A histidine on one strand of the target, flanked by methionine and leucine side chains, sat in the middle of the surface covered by the starting nanobody. The target was a DUF4945 domain-containing protein from Flavobacteriaceae. Nothing here was measured: every structure and every effect on binding came from computational prediction.

Target sequence: MKKYVFYIFIWSLLLCSGCYDDDIITSKPGEPIDPVSNLAANAEGDQVNLSWDLPSAYPENVIEPVSVLIHVSVDGRREGGSITLEDNAVSYTYSPYDPAKTYRFTVKVMAHAEPSEDYQSGLFYSPGSTIEL

Starting nanobody: QVQLVESGGGLVQVGGSLRLSCVVSGSISNSNFMGWYRQAPGKRREMVADISSSGKPFYAGSVKGRFTISRDNAKKTSYLQMNNVKPEDTGVYYCRLQGESQYWGQGTQVTVSS

The predicted pose of the binder on its target:
């Protein structure tokens, strides 16, 4: 048998590992959440004003309002833990800002979803949008 | 290393109450979600409740109004108060911590009997 056919057969067996339990409804992972758009950063004195737009639509089973997760790196090093903003946040003011340093902000949508026909319930993240100052 | 230790599972009569606890050990960020998921035989694992570090709760529609999630940040502990339990609440309940990384407990069995 060709090696290529063998890989396809093994892959099919892995997909069927949950199929022999008739009571299990296999669902896809969470439906993808679109990233924020129009991410902007404006330095004002010792602060950085971040702003973004939330997606115009979410998967049907997403529970609104959504949250926003922000990661900050300073001179290539992660600064502290994540920042979580609630209630459909569209802006954040970061301090302290030192213009001699390089700041990287990564912003993700973070949302809970109910189970649906095709998708799992849980807490899900969008891809990150990143901006550097 | 982060570990999650669940307690409070067991047998409960229909209409009764049960309280689950999950203690997190190890170093974690302060910006996280602590949650409870469940898996019944023959079903997929589903979210039951989740709670943000600021204390904002989220519930699956099937448990809203009957279950209450809470957390004590100083003790790194979440609680799931299960009231007016139904047979469909039977399953293995898993504690989850979602921060920079995702962590799961080992699960605790809840069985609702008539």
């Amino acid at each position: 048998m060709k090696k290529y056919v063998f890989y396809i057969f093994i892959w099919s067996l892995l997909l069927c590992s949950g199929c022999y339990d008739d009571d299990i409804i296999t669902s896809k992972p969470g439906e993808p959440i679109d990233p924020v758009s129009n991410l902007a950063a404006n330095a004002e004195g010792d602060q950085v004003n971040l702003s973004w737009d939330l997606p115009s639509a979410y998967p049907e089973n997403v529970i609104e309002p959504v949250s926003v997760l922000i990661h900050v790196s300073v001179d290539g090093r992660r600064e502290g833990g994540s920042i979580t903003l609630e209630d459909n946040a569209v802006s954040y003011t970061y301090s302290p800002y030192d213009p001699a340093k390089t700041y990287r902000f990564t912003v993700k949508v973070m949302a809970h979803a109910e189970p649906s026909e095709d998708y799992q319930s849980g807490l899900f993240y969008s891809p990150g949008s990143t901006i550097e100052l | 290393q982060v570990q999650l230790v669940e307690s409070g599972g067991g047998l409960v009569q229909v209409g009764g109450s049960l309280r689950l606890s999950c203690v997190v050990s190890g170093s974690i960020s302060n910006s996280n979600f602590m949650g409870w998921y469940r898996q019944a035989p023959g079903k997929r694992r589903e979210m039951v409740a989740d709670i943000s570090s600021s204390g904002k709760p989220f519930y699956a529609g099937s448990v809203k109004g009957r279950f209450t999630i809470s957390r004590d940040n100083a003790k790194k502990t979440s609680y799931l108060q299960m009231n007016n339990v139904k047979p469909e609440d039977t399953g293995v309940y898993y504690c989850r911590l979602q921060g920079e990384s995702q962590y799961w407990g080992q699960g605790t069995q809840v069985t609702v009997s008539s």

Numbering runs sequentially along each chain, without an antibody scheme. Each variant was built on the best design so far, called the reference, and compared with it.

The first variant made the edits S54Y/F58H in CDR2, where S54 had hydrogen-bonded to target E86 and F58 had leaned on that central histidine, H112. The pair was predicted to leave the nanobody a much weaker binder, and the model could not place it reliably. A bulky tyrosine may not have fitted beside E86, or a more polar ring may have covered H112 poorly; the two effects could not be separated.

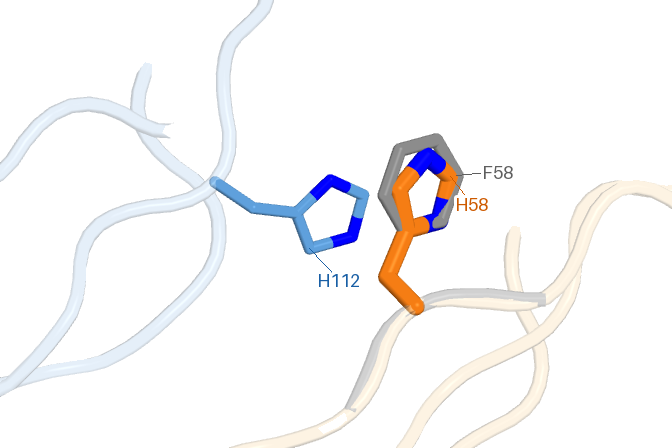
F58H, laid onto the earlier design's pose near target H112, with the old side chain gray, the new one orange and target residues blue. Dashes in these pictures mark polar contacts in a single prediction; the discussion ignores those that don't recur across predictions.

F33L changed the CDR1 ring that rested on target M110, H112 and L123. Carrying it, the nanobody was expected to bind worse than the reference. Leucine kept M110 and L123 but lost H112, and the pose moved, taking binder M47 off target G122. The broad, flat phenyl ring probably spanned this patch in a way that a branched side chain could not.

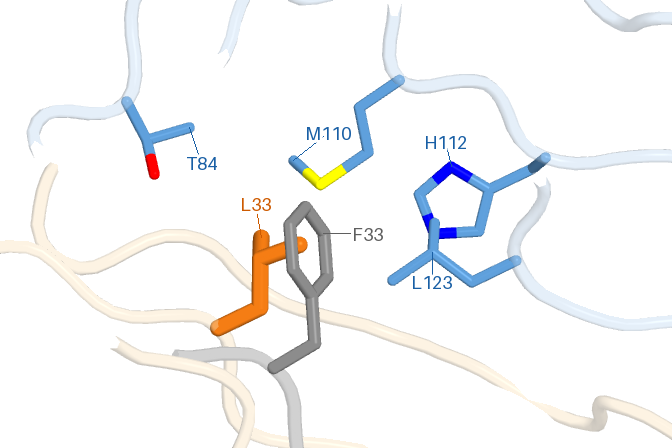
F33L with target T84, M110, H112 and L123.

Q98D/S101N altered CDR3, where Q98 lay against target L123 and S101 had no consistent partner. For predicted binding, the pair was inconsequential and was not kept. D98 stayed on L123 and added a hydrogen bond to target Y125, while N101 remained unengaged. The new bond may only have repaid the cost of taking a carboxylate out of water.

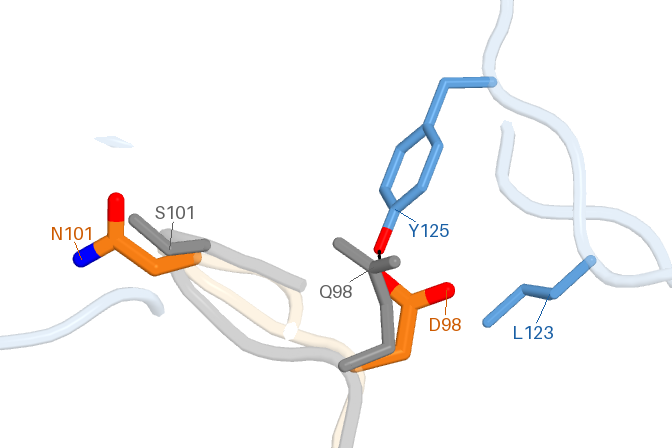
Q98D/S101N with target L123 and Y125.

Q98V/E100A replaced the same glutamine on L123, along with the glutamate that formed a salt bridge to target R78. Swapping these in gave a weaker binder in the model, with no dependable pose. Loss of the charge pair was a plausible cause, though a β-branched valine could also have disturbed the loop.

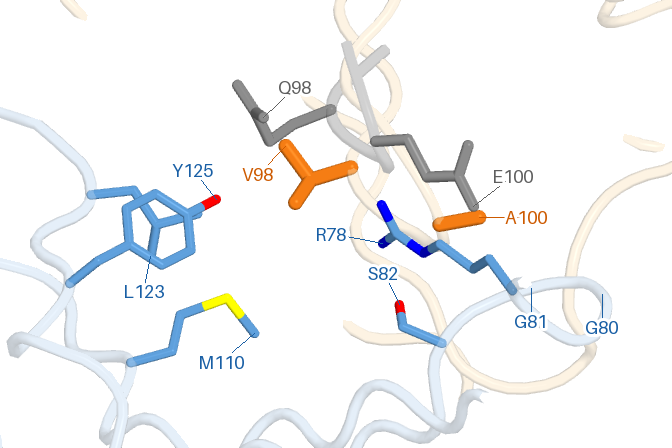
Q98V/E100A with target R78, G80, G81, S82, M110, L123 and Y125.

S31G/E100D removed a CDR1 serine that touched target S82 and hydrogen-bonded to its backbone, and shortened the acid paired with R78. This variant was predicted to bind better and became the reference. G31 made a backbone hydrogen bond to target T84, and D100 bonded to S82 in place of the salt bridge. Glycine may have let CDR1 settle against the strand while aspartate took over at S82, but neither edit was tested alone.

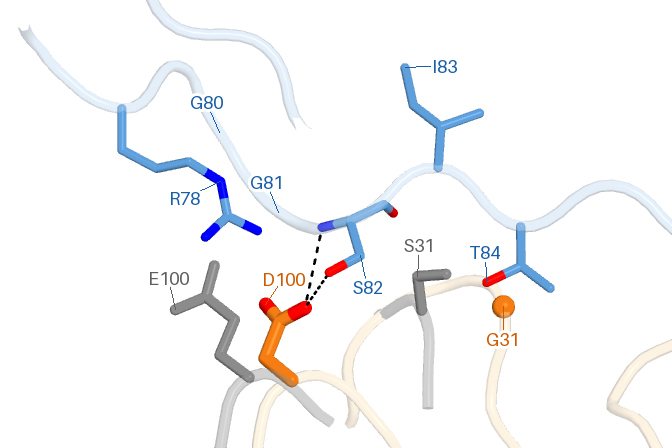
S31G/E100D with target R78, G80, G81, S82, I83 and T84.

D100N turned the aspartate bonded to S82 into its neutral amide. For computed binding, the edit was harmful. N100 touched target G81 and bonded to the backbone of S82. Since the two side chains are nearly the same size, the loss suggested that in this setting the charge or the accepting oxygens of the carboxylate mattered, perhaps because R78 was nearby.

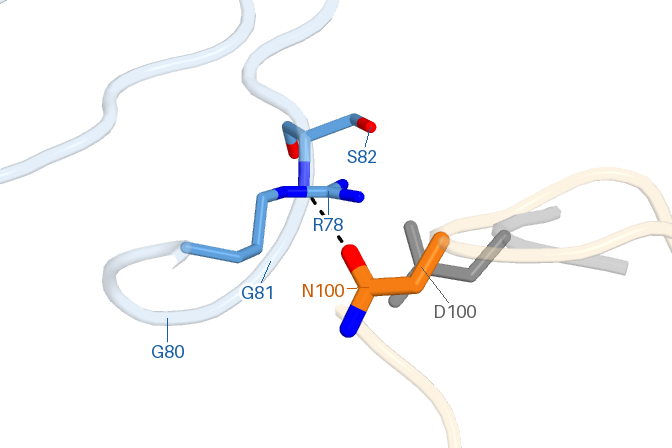
D100N with target R78, G80, G81 and S82.

D100S put a short hydroxyl side chain in place of the same S82 partner. The edit was predicted to weaken the binder. S100 only grazed G81 and S82, and the nanobody shifted on the target. Serine presumably lacked the reach, as well as the charge, to hold the loop there.

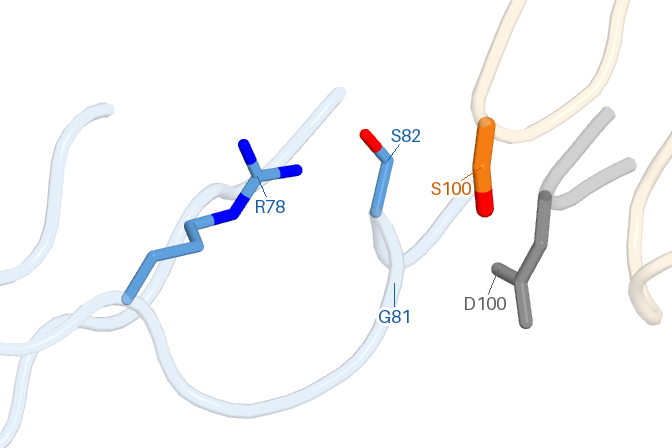
D100S with target R78, G81 and S82.

S54L replaced the CDR2 hydroxyl that bonded to target E86. With leucine there, the nanobody was modelled as binding worse than the reference. L54 lay against E86 without a hydrogen bond, and binder D100 picked up a contact with G81. Covering a carboxylate with hydrocarbon while removing its donor was probably the cost, which would also fit the earlier variant with tyrosine here.

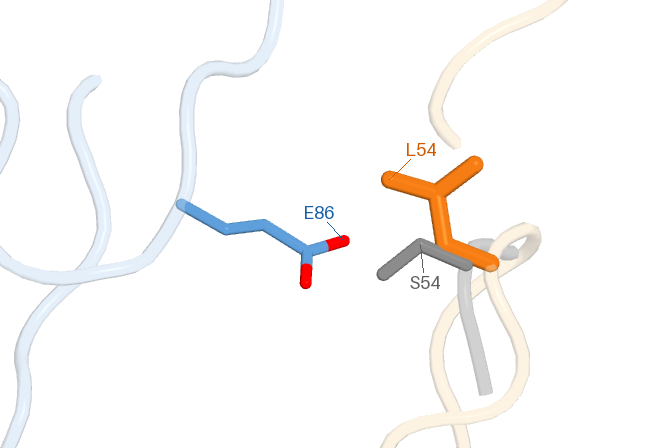
S54L with target E86.

D50N/F58M changed two CDR2 neighbours of target H112: D50 hydrogen-bonded to it and F58 rested against it. Together they were very harmful to predicted binding, and no reliable placement emerged. An amide may be a poorer partner for the imidazole, and flexible methionine a poorer cover than a ring. Both variants that lost F58 had fared badly, but each carried a second edit.

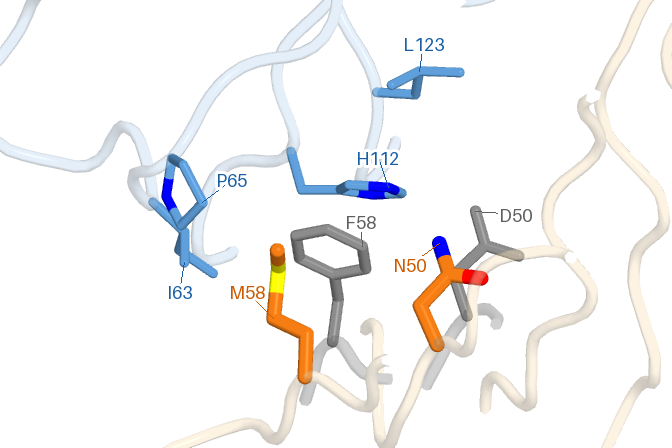
D50N/F58M with target I63, P65, H112 and L123.

D100G removed the side chain bonded to S82 altogether. The resulting nanobody was expected to be a far weaker binder. G100 hardly reached S82 and the pose slid, so that binder F33, Y37 and M47 lost their respective holds on target L123, G122 and S121. New contacts with target T84 and I24 did not make up for this. The aspartate seemed to help position the whole binding face, and a second consecutive glycine may also have loosened CDR3.

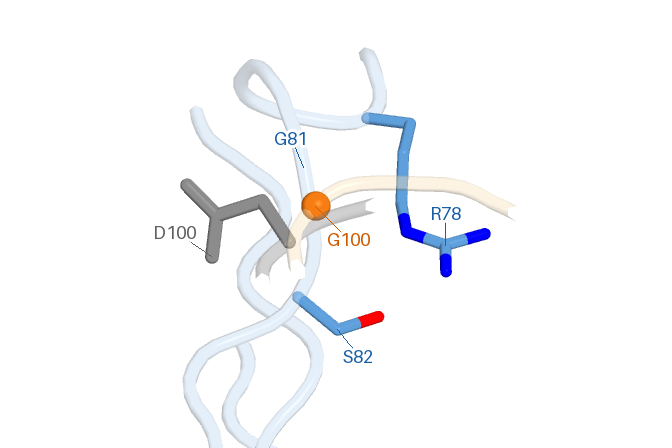
D100G with target R78, G81 and S82.

S53N/D100R changed a CDR2 serine with no regular target contact and reversed the charge of the residue bonded to S82. Carrying both, the nanobody was predicted to bind worse than the reference. N53 merely brushed E86, while R100 came up against target R78. Repulsion between the arginines was the likeliest explanation, although S53N was not tested separately.

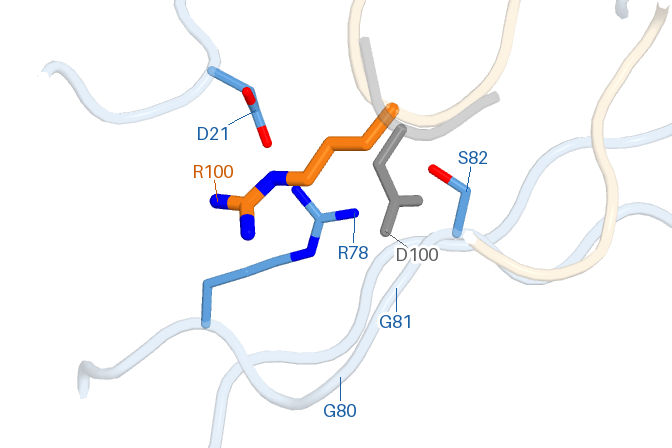
D100R with target D21, R78, G80, G81 and S82.

D100I exchanged the aspartate at S82 for a branched hydrophobic residue. In the model this was severely harmful to binding, and the complex had no trustworthy arrangement. Isoleucine can offer neither a side-chain hydrogen bond nor a charge, so it was probably ill suited to this polar corner.

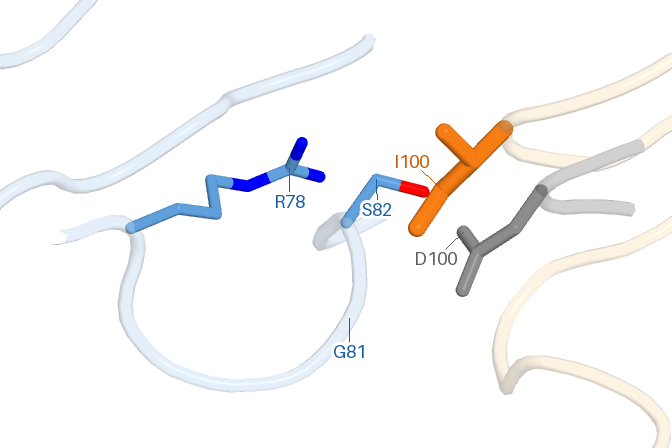
D100I with target R78, G81 and S82.

K56S shortened the CDR2 lysine that lay against target D87 and formed a salt bridge with it. Swapping in serine gave a much stronger predicted binder, which became the reference. S56 hydrogen-bonded to E86 instead. Further away, binder Y37 and Q98 gained hydrogen bonds to the backbone of target L123, and the backbone of binder G99 bonded to Y125. An exposed salt bridge is often worth little, and removing the long lysine may have let the whole face seat more closely.

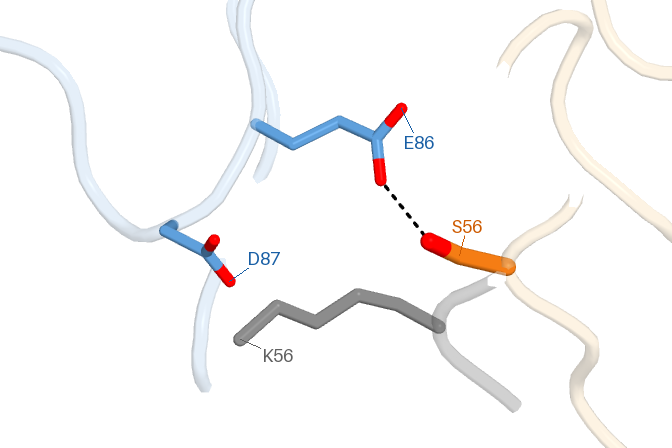
K56S with target E86 and D87.

S52G/Q98A trimmed two bonding side chains: S52 bonded to E86, while Q98 bonded to the L123 backbone and touched L123 and Y125. This variant was computed to bind better still and took over as the reference. G52 and A98 made only glancing contacts, but the backbones of binder S53 and S54 now bonded to E86, and F33 reached it too. Binder S56 lost its bond to E86, and M47 left H112. Glycine may have made room for the loop backbone to cradle the carboxylate, though the gain could not be assigned to either edit.

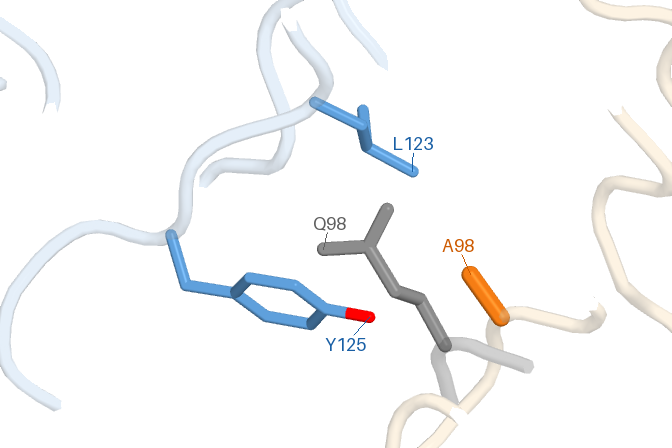
Q98A with target L123 and Y125.

G99S/D100N returned to CDR3. The G99 backbone bonded to Y125, and D100 by now hydrogen-bonded to target H71, formed a salt bridge with R78 and made a backbone bond to S82. The pair was predicted to leave an about equally good binder, so the reference stood. S99 kept the Y125 bond, while N100 touched H71 and S82 without the polar interactions. The contacts did not explain why that cost so little when D100N had hurt earlier; serine may have compensated, or the remodelled interface may have depended less on the charge.

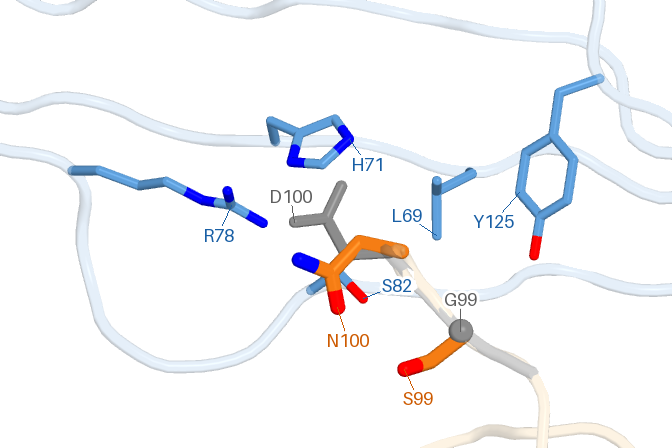
G99S/D100N with target L69, H71, R78, S82 and Y125.

The best design overall carried S31G/S52G/K56S/Q98A/E100D. It was predicted to bind far better than the starting nanobody, with a confidently modelled interface.

Final nanobody: QVQLVESGGGLVQVGGSLRLSCVVSGSISNGNFMGWYRQAPGKRREMVADIGSSGSPFYAGSVKGRFTISRDNAKKTSYLQMNNVKPEDTGVYYCRLAGDSQYWGQGTQVTVSS

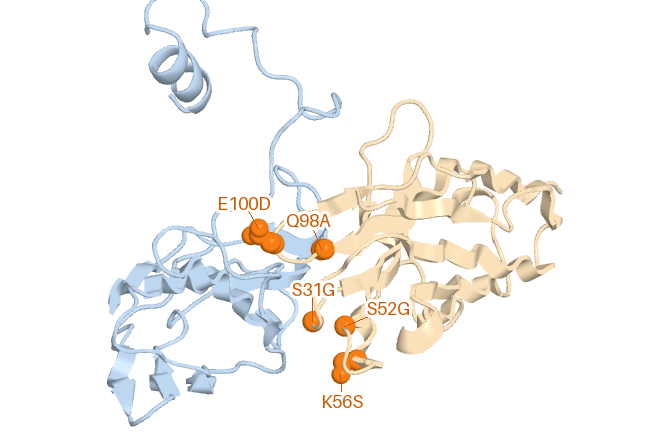
The final complex, with the target pale blue, the binder pale orange and side chains that differ from the start as orange spheres.

The predictions favored an aromatic ring at binder position 33, spread over target M110, H112 and L123. They also favored keeping D50 and F58 around H112, though these were changed only in pairs. Beside that core, binder Y37, M47, G99 and Q102 hydrogen-bonded along the target stretch from S121 to Y125, largely through backbone atoms on one side or the other.

At target E86, the preferred CDR2 was small and polar, with serine at 54 and 56 and backbone groups free to bond. Glycine at 31 and 52 and alanine at 98 belonged to favorable pairs, without individual proof. Facing target H71, R78 and S82, position 100 did best as aspartate, with asparagine tolerated only in the later design alongside G99S. The things to avoid, on these predictions, were bulk at 54, the long lysine at 56, leucine in place of the ring at 33, and a tiny, hydrophobic or positive residue at 100.